# Fitting an antibody Fv to the strands and loops of a cupin domain

The binder covered a patch of the Cupin type-2 domain-containing protein where strands carrying both hydrophobic and charged side chains meet loops rich in proline and glycine.

Target sequence: MPPIDLTETADALPEAWSSLPLGLPGPTALKVLRMDGRPLPPERHDAAEALLVLDGVLRLLVDGVPVELRAGQLFVVGAGVEHAVAPGSTGTLVLVEPAAAA

Starting Fv: VH: EVQLVESGGGLVQPGGSLRLSCAASGLTISDDDMSWVRQAPGKGLEWVSVFGEKGRINNADSVKGRFTISRDNSKNTLYLQMNSLRAEDTAVYYCARIAVVTDDGVWGQGTTVTVSS VL: DIQMTQSPSSLSASVGDRVTITCRASQSIEWALNWYQQKPGKAPKLLIYAASTLASGVPSRFSGSGSGTDFTLTISSLQPEDFAIYYCQELYDYYDSMTFGPGTKVDIK

This is the structural model for those sequences.
């Protein structure tokens, strides 16, 4: 699934102040982290997660397909989809994912 | 077409200074991490410096304190200011965008720096 | 800093031979490794990125494998144009260092 350009998407909407659902999961946790340029090993999760780059760049391999997100771009990694963080991913990353079980 | 063109190499005495330039076309250097890589005659490749998005900079230990990487976004040009040059700095200097997860790496043709009396 | 080694430092082989070059990192670099070919007087040419992904336009006789500390570049059937020096590069410490291996020279017998 290609990255979503939030600015381009918003500009294409027929009306101002009208929001577009982006397919985010249900009961959710919003998280932020700093990316430091080091890679992460491949992982997969039971549920989808959304990745939003506030600043910097996120470089991913998603089932072996490269995906690069720049500031203002959002990508939803589907449940069970293998993904790995590539070297040179830096900046601020916002995560939207299911809330952790209590 | 993406191109990187280095210039500014030449002959310089030990202790001298030189500034290399890397003019980019077909890419916007403010959007990418850019590196300098050098190769001494008959030797292997050595990473020298990186200028990242948001101004993150690092230099190899062998040049730290002597070389300064910078860029001018209005000219789409990367620079390497080389001070206190030594004979071991003699090399071909390449400007590069290093491929990570996509086949978007680009190397310039190199510019030659010779440090000798 | 991560140290990179390559083996062998040089080799001679005949057209059609299978050639294997290894690269070893001093600590795990996960999958963050590139392979390059360099011919005399030319800039390095990317062959393999992300340890095993073949760059566009590179012949399929080239392949990369490995993860962690041990990596292999294989040329399944050596051709005359493969006479070059081959370098690996780690990208794990991307903003700290991006160390190259010392190179492997491949000569045609």
């Amino acid at each position: 699934m290609p990255p979503i350009d939030l600015t381009e998407t918003a500009d294409a909407l027929p009306e101002a102040w009208s929001s577009l659902p982006l397919g985010l999961p249900g009961p959710t946790a919003l998280k932020v982290l700093r990316m430091d340029g080091r890679p992460l090993p491949p992982e997969r999760h039971d549920a989808a997660e959304a990745l939003l780059v506030l600043d910097g760049v996120l470089r991913l391999l998603v089932d072996g397909v490269p995906v690069e997100l720049r500031a203002g771009q959002l990508f939803v990694v589907g449940a069970g989809v293998e993904h790995a963080v590539a070297p040179g991913s830096t900046g601020t990353l916002v995560l939207v994912e299911p809330a952790a079980a209590a | 077409e993406v191109q990187l063109v280095e210039s500014g190499g030449g002959l310089v005495q030990p202790g001298g200074s030189l500034r290399l330039s890397c003019a980019a076309s077909g890419l916007t250097i403010s959007d990418d991490d850019m590196s300098w890589v050098r190769q001494a005659p008959g030797k292997g490749l050595e990473w020298v410096s990186v200028f990242g998005e948001k101004g993150r900079i690092n230099n190899a230990d062998s040049v730290k304190g002597r070389f300064t990487i910078s860029r001018d976004n209005s000219k789409n040009t990367l620079y390497l200011q080389m001070n206190s040059l030594r004979a071991e700095d003699t090399a071909v200097y390449y400007c590069a965008r290093i491929a990570v997860v996509t086949d978007d790496g680009v190397w310039g043709q190199g510019t030659t720096v010779t440090v000798s009396s | 800093d991560i140290q990179m080694t390559q083996s062998p430092s040089s080799l001679s082989a005949s057209v059609g031979d299978r050639v294997t070059i290894t690269c070893r990192a001093s600590q795990s670099i996960e999958w963050a490794l590139n392979w390059y070919q360099q011919k005399p007087g030319k800039a390095p040419k990317l062959l393999i990125y992300a340890a095993s992904t073949l760059a566009s336009g590179v012949p399929s006789r080239f392949s990369g494998s490995g993860s962690g500390t041990d990596f292999t570049l294989t040329i399944s059937s050596l051709q005359p144009e493969d006479f070059a020096i081959y370098y690996c590069q780690e990208l794990y410490d991307y903003y700290d260092s991006m160390t190259f291996g010392p190179g492997t020279k491949v000569d045609i017998k």

Every structure here was predicted, and every binding outcome was inferred from those structures without any measurement. Numbering runs sequentially along each chain and follows no antibody scheme.

## The light-chain tyrosines and CDR-H2

The first mutant, light Y92->R, was predicted to bind worse than the start. The tyrosine had rested against target R38 and P39, and the mutant had no reliable pose. Repulsion from target R38 is a plausible cause.

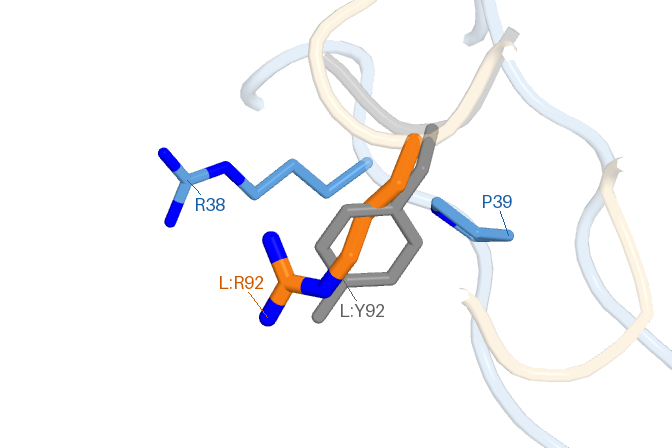
Light Y92->R is shown by target R38 and P39, with the old side chain gray, the new one orange and the target blue. Here and below, any dashes link polar atoms that lie close in one sampled model; the text goes by what most predictions agree on, which may be fewer bonds.

Heavy E53->Y + light Y92->E scored level with the start, which remained the current lead. The pair removed the heavy E53 salt bridge to target R70 and the ring beside target R38. With the new pose uncertain, contacts could not explain the tie.

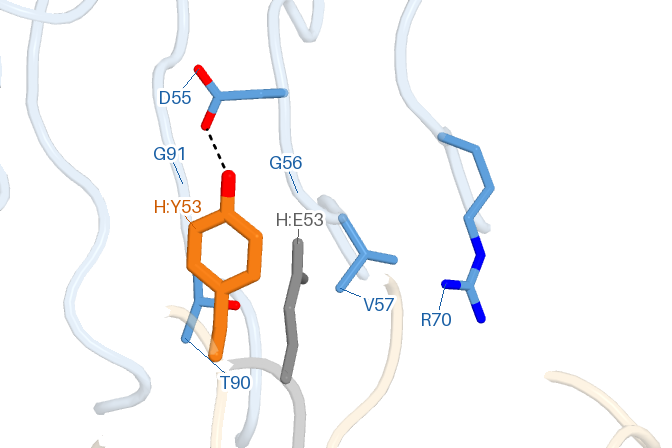
Heavy E53->Y is shown with target G56, V57, R70 and T90.

Predicted affinity decreased with heavy K54->N + light Y94->E. The lysine had formed a salt bridge with target D55, and the tyrosine had covered target P87 and G88. No dependable pose emerged, and either loss could have mattered.

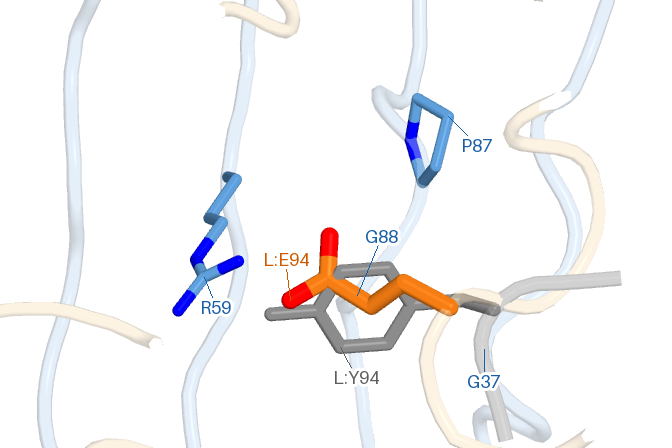
Light Y94->E appears beside target P87 and G88.

## CDR-H3 and CDR-L1 around target L61

Heavy V101->F + light E30->I was a better predicted binder and became the current lead. The phenylalanine kept valine's contacts with target R59, L61, P66 and A86 and extended to L60 and V67. The isoleucine settled against target L40 and P41, whereas glutamate had only grazed that loop.

Light W31 also gained target P39 and a hydrogen bond to the target L40 backbone, while heavy E53 left target G56 and light A32 eased off target P87. Both edits plausibly buried more hydrophobic surface, but neither was tested alone.

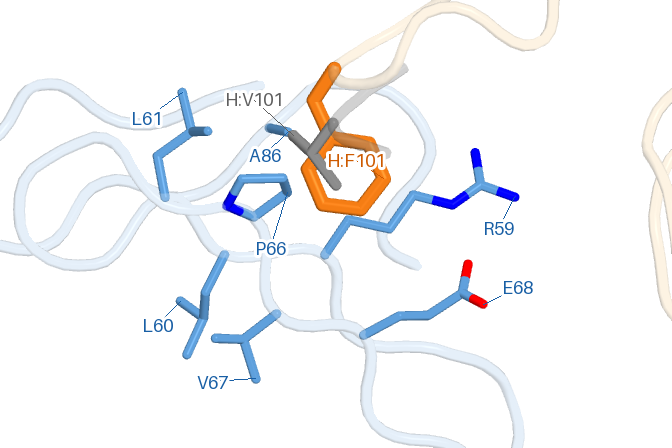
Heavy V101->F is shown among target R59, L60, L61, P66 and V67.

Heavy D33->E + heavy F101->P scored far below the new lead and could not be placed reliably. The aspartate had only brushed target R59, so I suspect the proline, which removed the broadly packed ring and would constrain the loop.

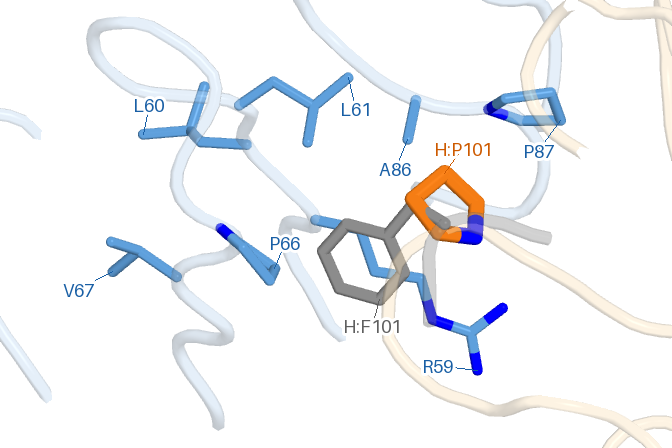
Heavy F101->P is overlaid on the earlier pose near target R59, L61 and P66.

Light W31->L + light Y92->L was a much poorer predicted binder. Tryptophan had spanned target P39, L61 and A84 through P87, while tyrosine had lain on target R38 and P39. The pose became uncertain, perhaps because branched leucines could not replace flat rings.

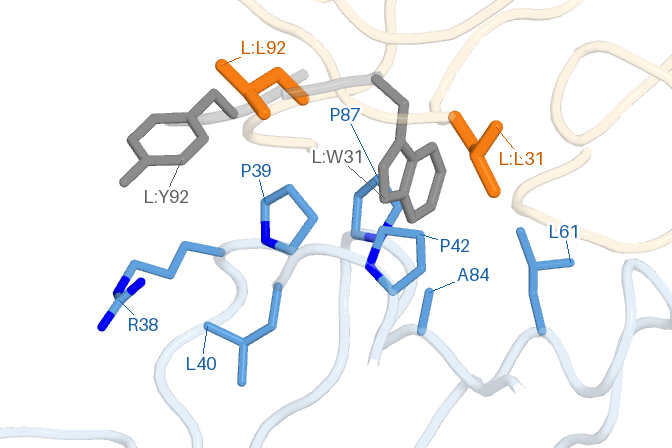
Light W31->L + light Y92->L is shown with target R38, P39, L61 and P87.

With light W31->F + light Y49->W, predicted affinity increased, and both edits were carried forward. Phenylalanine gave up the hydrogen bond and some reach but held target L61, A84 and A86. At framework position 49, tyrosine had made no consistent contact, and tryptophan reached target L61 and P66. The added packing may have outweighed the losses.

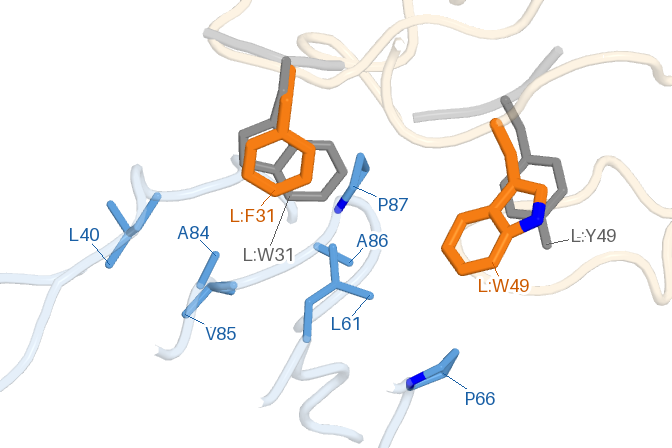
Light W31->F + light Y49->W appears around target L61, P66, A84 and A86.

## The loops bearing target P39 and P87

Light I30->A + light L91->P was far less likely to bind, by the model, than the current lead. Isoleucine had contacted target L40 and P41, and leucine target P87. No clear pose remained, and either lost packing or a distorted loop could account for that.

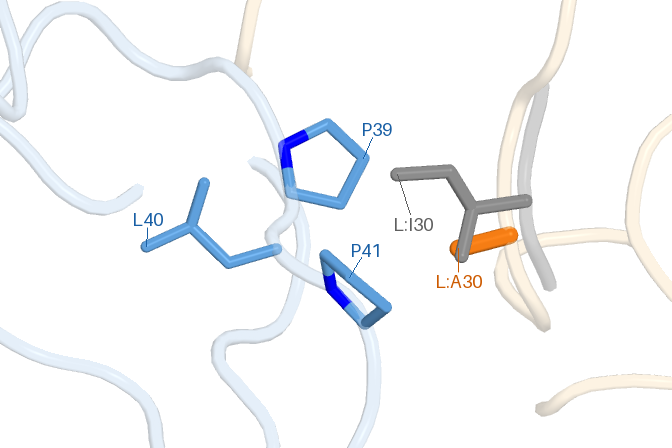
Light I30->A is overlaid on the earlier pose by target P39, L40 and P41.

Heavy V100->A left predicted affinity about unchanged and was not kept. Alanine still touched target P87 but lost R59, suggesting that valine's extra reach contributed little.

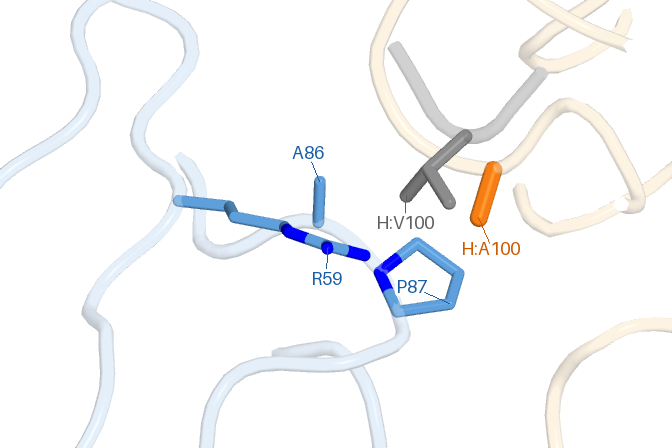
Heavy V100->A is shown with target R59, A86 and P87.

Light L91->A + light Y92->F was predicted to bind much worse, with no trustworthy pose. One edit shortened the side chain on target P87, and the other removed a hydroxyl near target R38 and P39. Their effects could not be separated.

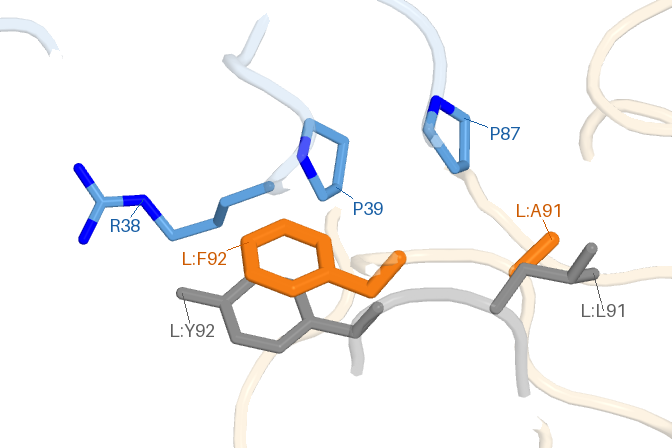
Light L91->A + light Y92->F is overlaid on the earlier pose beside target R38, P39 and P87.

For light Y92->R + light Y95->R, predicted affinity decreased sharply. The tyrosines had met target R38, P39 and T90. The binder moved to a different pose, where light R92 just skimmed target P66 and light R95 had no lasting partner. Added positive charge near target R38 may have disfavored the original arrangement.

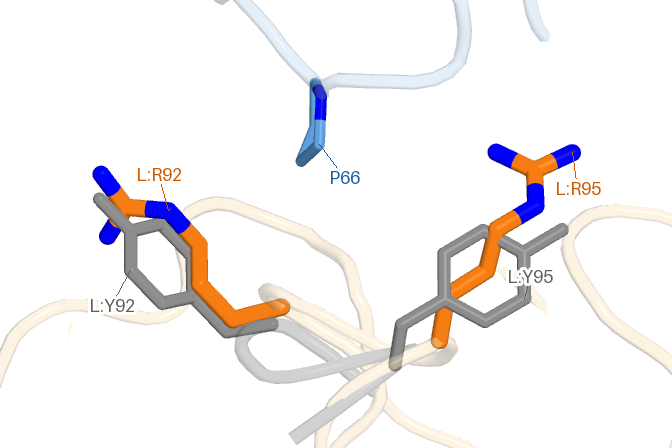
Light Y92->R + light Y95->R is shown with target P66, the old binder overlaid on the new pose.

Light Y94->G alone scored far below the current lead and gave no convincing pose. Glycine removed the ring from target P87 and G88 and probably loosened the loop. Aromatic faces generally sit well on proline and on the exposed backbone of glycine.

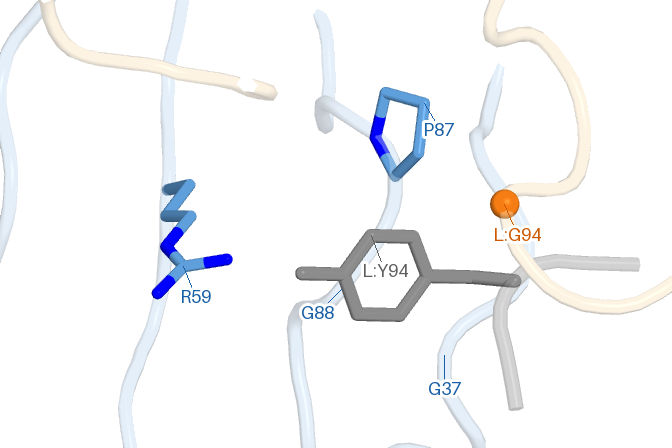
Light Y94->G appears with target G37, R59, P87 and G88.

## The heavy chain along the strands and target T90

Heavy R56->W + heavy F101->T made a far poorer predicted binder, and its placement was unresolved. Arginine had made only glancing contact with target T90, whereas phenylalanine had covered target R59, L61, P66 through E68, and A86. Small, polar threonine seems the likelier culprit, although the bulky tryptophan may have contributed.

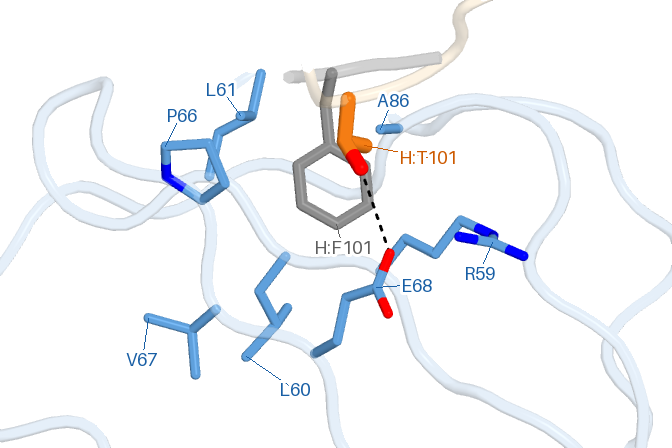
Heavy F101->T is shown among target R59, L61, P66 and A86.

Heavy E53->L scored above the current lead and replaced it. It exchanged a salt bridge to target R70 for packing against target V57 and T90. Heavy K54 also reached target G91 and heavy R56 reached target D36, while light W49 lost target P66. Exposed salt bridges often contribute little, so nonpolar contact with the valine and threonine may have been worth more.

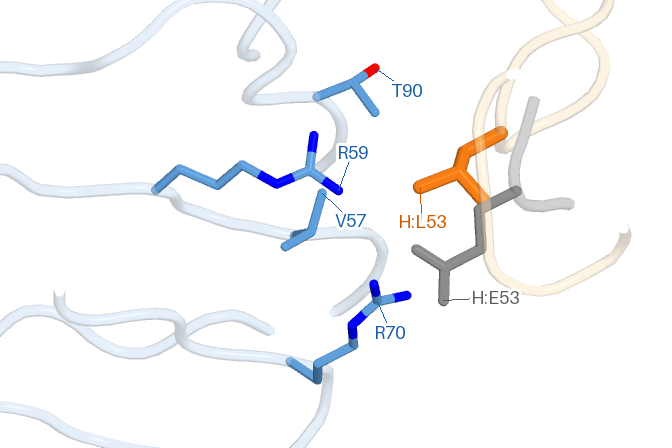
Heavy E53->L appears beside target V57, R70 and T90.

## The light chain between the target loops

Light A32->K was predicted to bind far worse. Alanine had sat just within reach of target P39 and P87, and the mutant found no credible pose. There was probably too little room for a long, charged side chain.

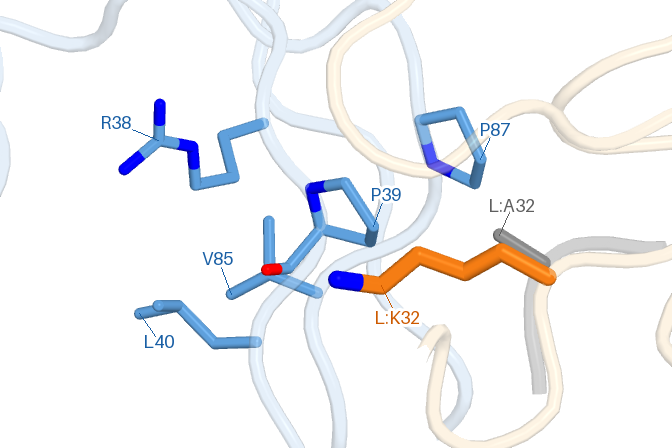
Light A32->K is overlaid on the earlier pose near target P39 and P87.

Light L91->I + light Y95->T scored far below the current lead. Isoleucine preserved the contact with target P87, but threonine lost the tyrosine's hold on target D36, G37 and T90. Although light D93 gained target R38, heavy L53 left target V57 and T90, and heavy D31 lost its backbone hydrogen bond to target R70. The contacts point toward the missing ring without proving it responsible.

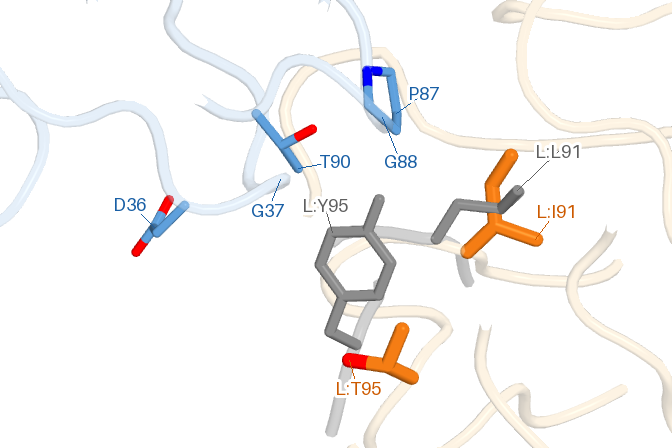
Light L91->I + light Y95->T is shown with target D36, G37, P87 and T90.

## The whole interface

The best design carried heavy E53->L + heavy V101->F + light E30->I + light W31->F + light Y49->W. It was predicted to bind far better than the start, with moderate confidence in the modelled interface.

Final Fv: VH: EVQLVESGGGLVQPGGSLRLSCAASGLTISDDDMSWVRQAPGKGLEWVSVFGLKGRINNADSVKGRFTISRDNSKNTLYLQMNSLRAEDTAVYYCARIAVFTDDGVWGQGTTVTVSS VL: DIQMTQSPSSLSASVGDRVTITCRASQSIIFALNWYQQKPGKAPKLLIWAASTLASGVPSRFSGSGSGTDFTLTISSLQPEDFAIYYCQELYDYYDSMTFGPGTKVDIK

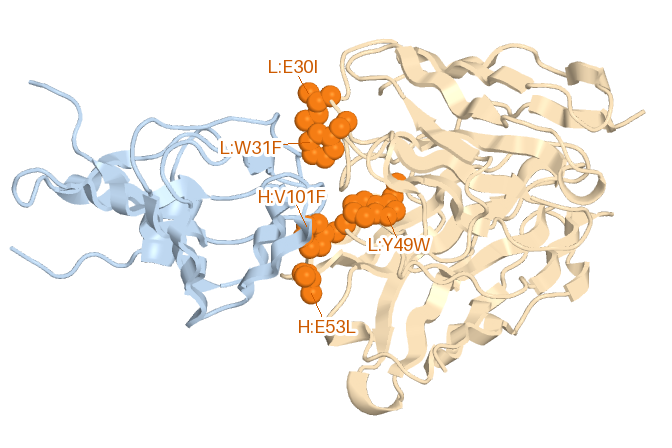
The final complex shows the target in pale blue and the binder in pale orange, with side chains changed from the start as orange spheres.

The predictions favor aromatic rings around target L61, supplied here by heavy F101, light F31 and light W49. They favor aliphatic side chains nearby: light I30 on target P39 through P41, light L91 on target P87, and heavy L53 on target V57 and T90. They also support keeping light Y92, Y94 and Y95 against the target loops, with the clearest evidence for Y94. The best design's polar contacts included heavy K54 with target D55, heavy R56 with target M35 and T90, and the heavy D31 backbone with target R70.

Heavy position 100 tolerated alanine. The predictions argue against arginine at light 92, glycine at light 94 and lysine at light 32. On the weaker evidence of paired edits, they also discourage proline or threonine at heavy 101, leucine at light 31, and replacing light L91 or Y95.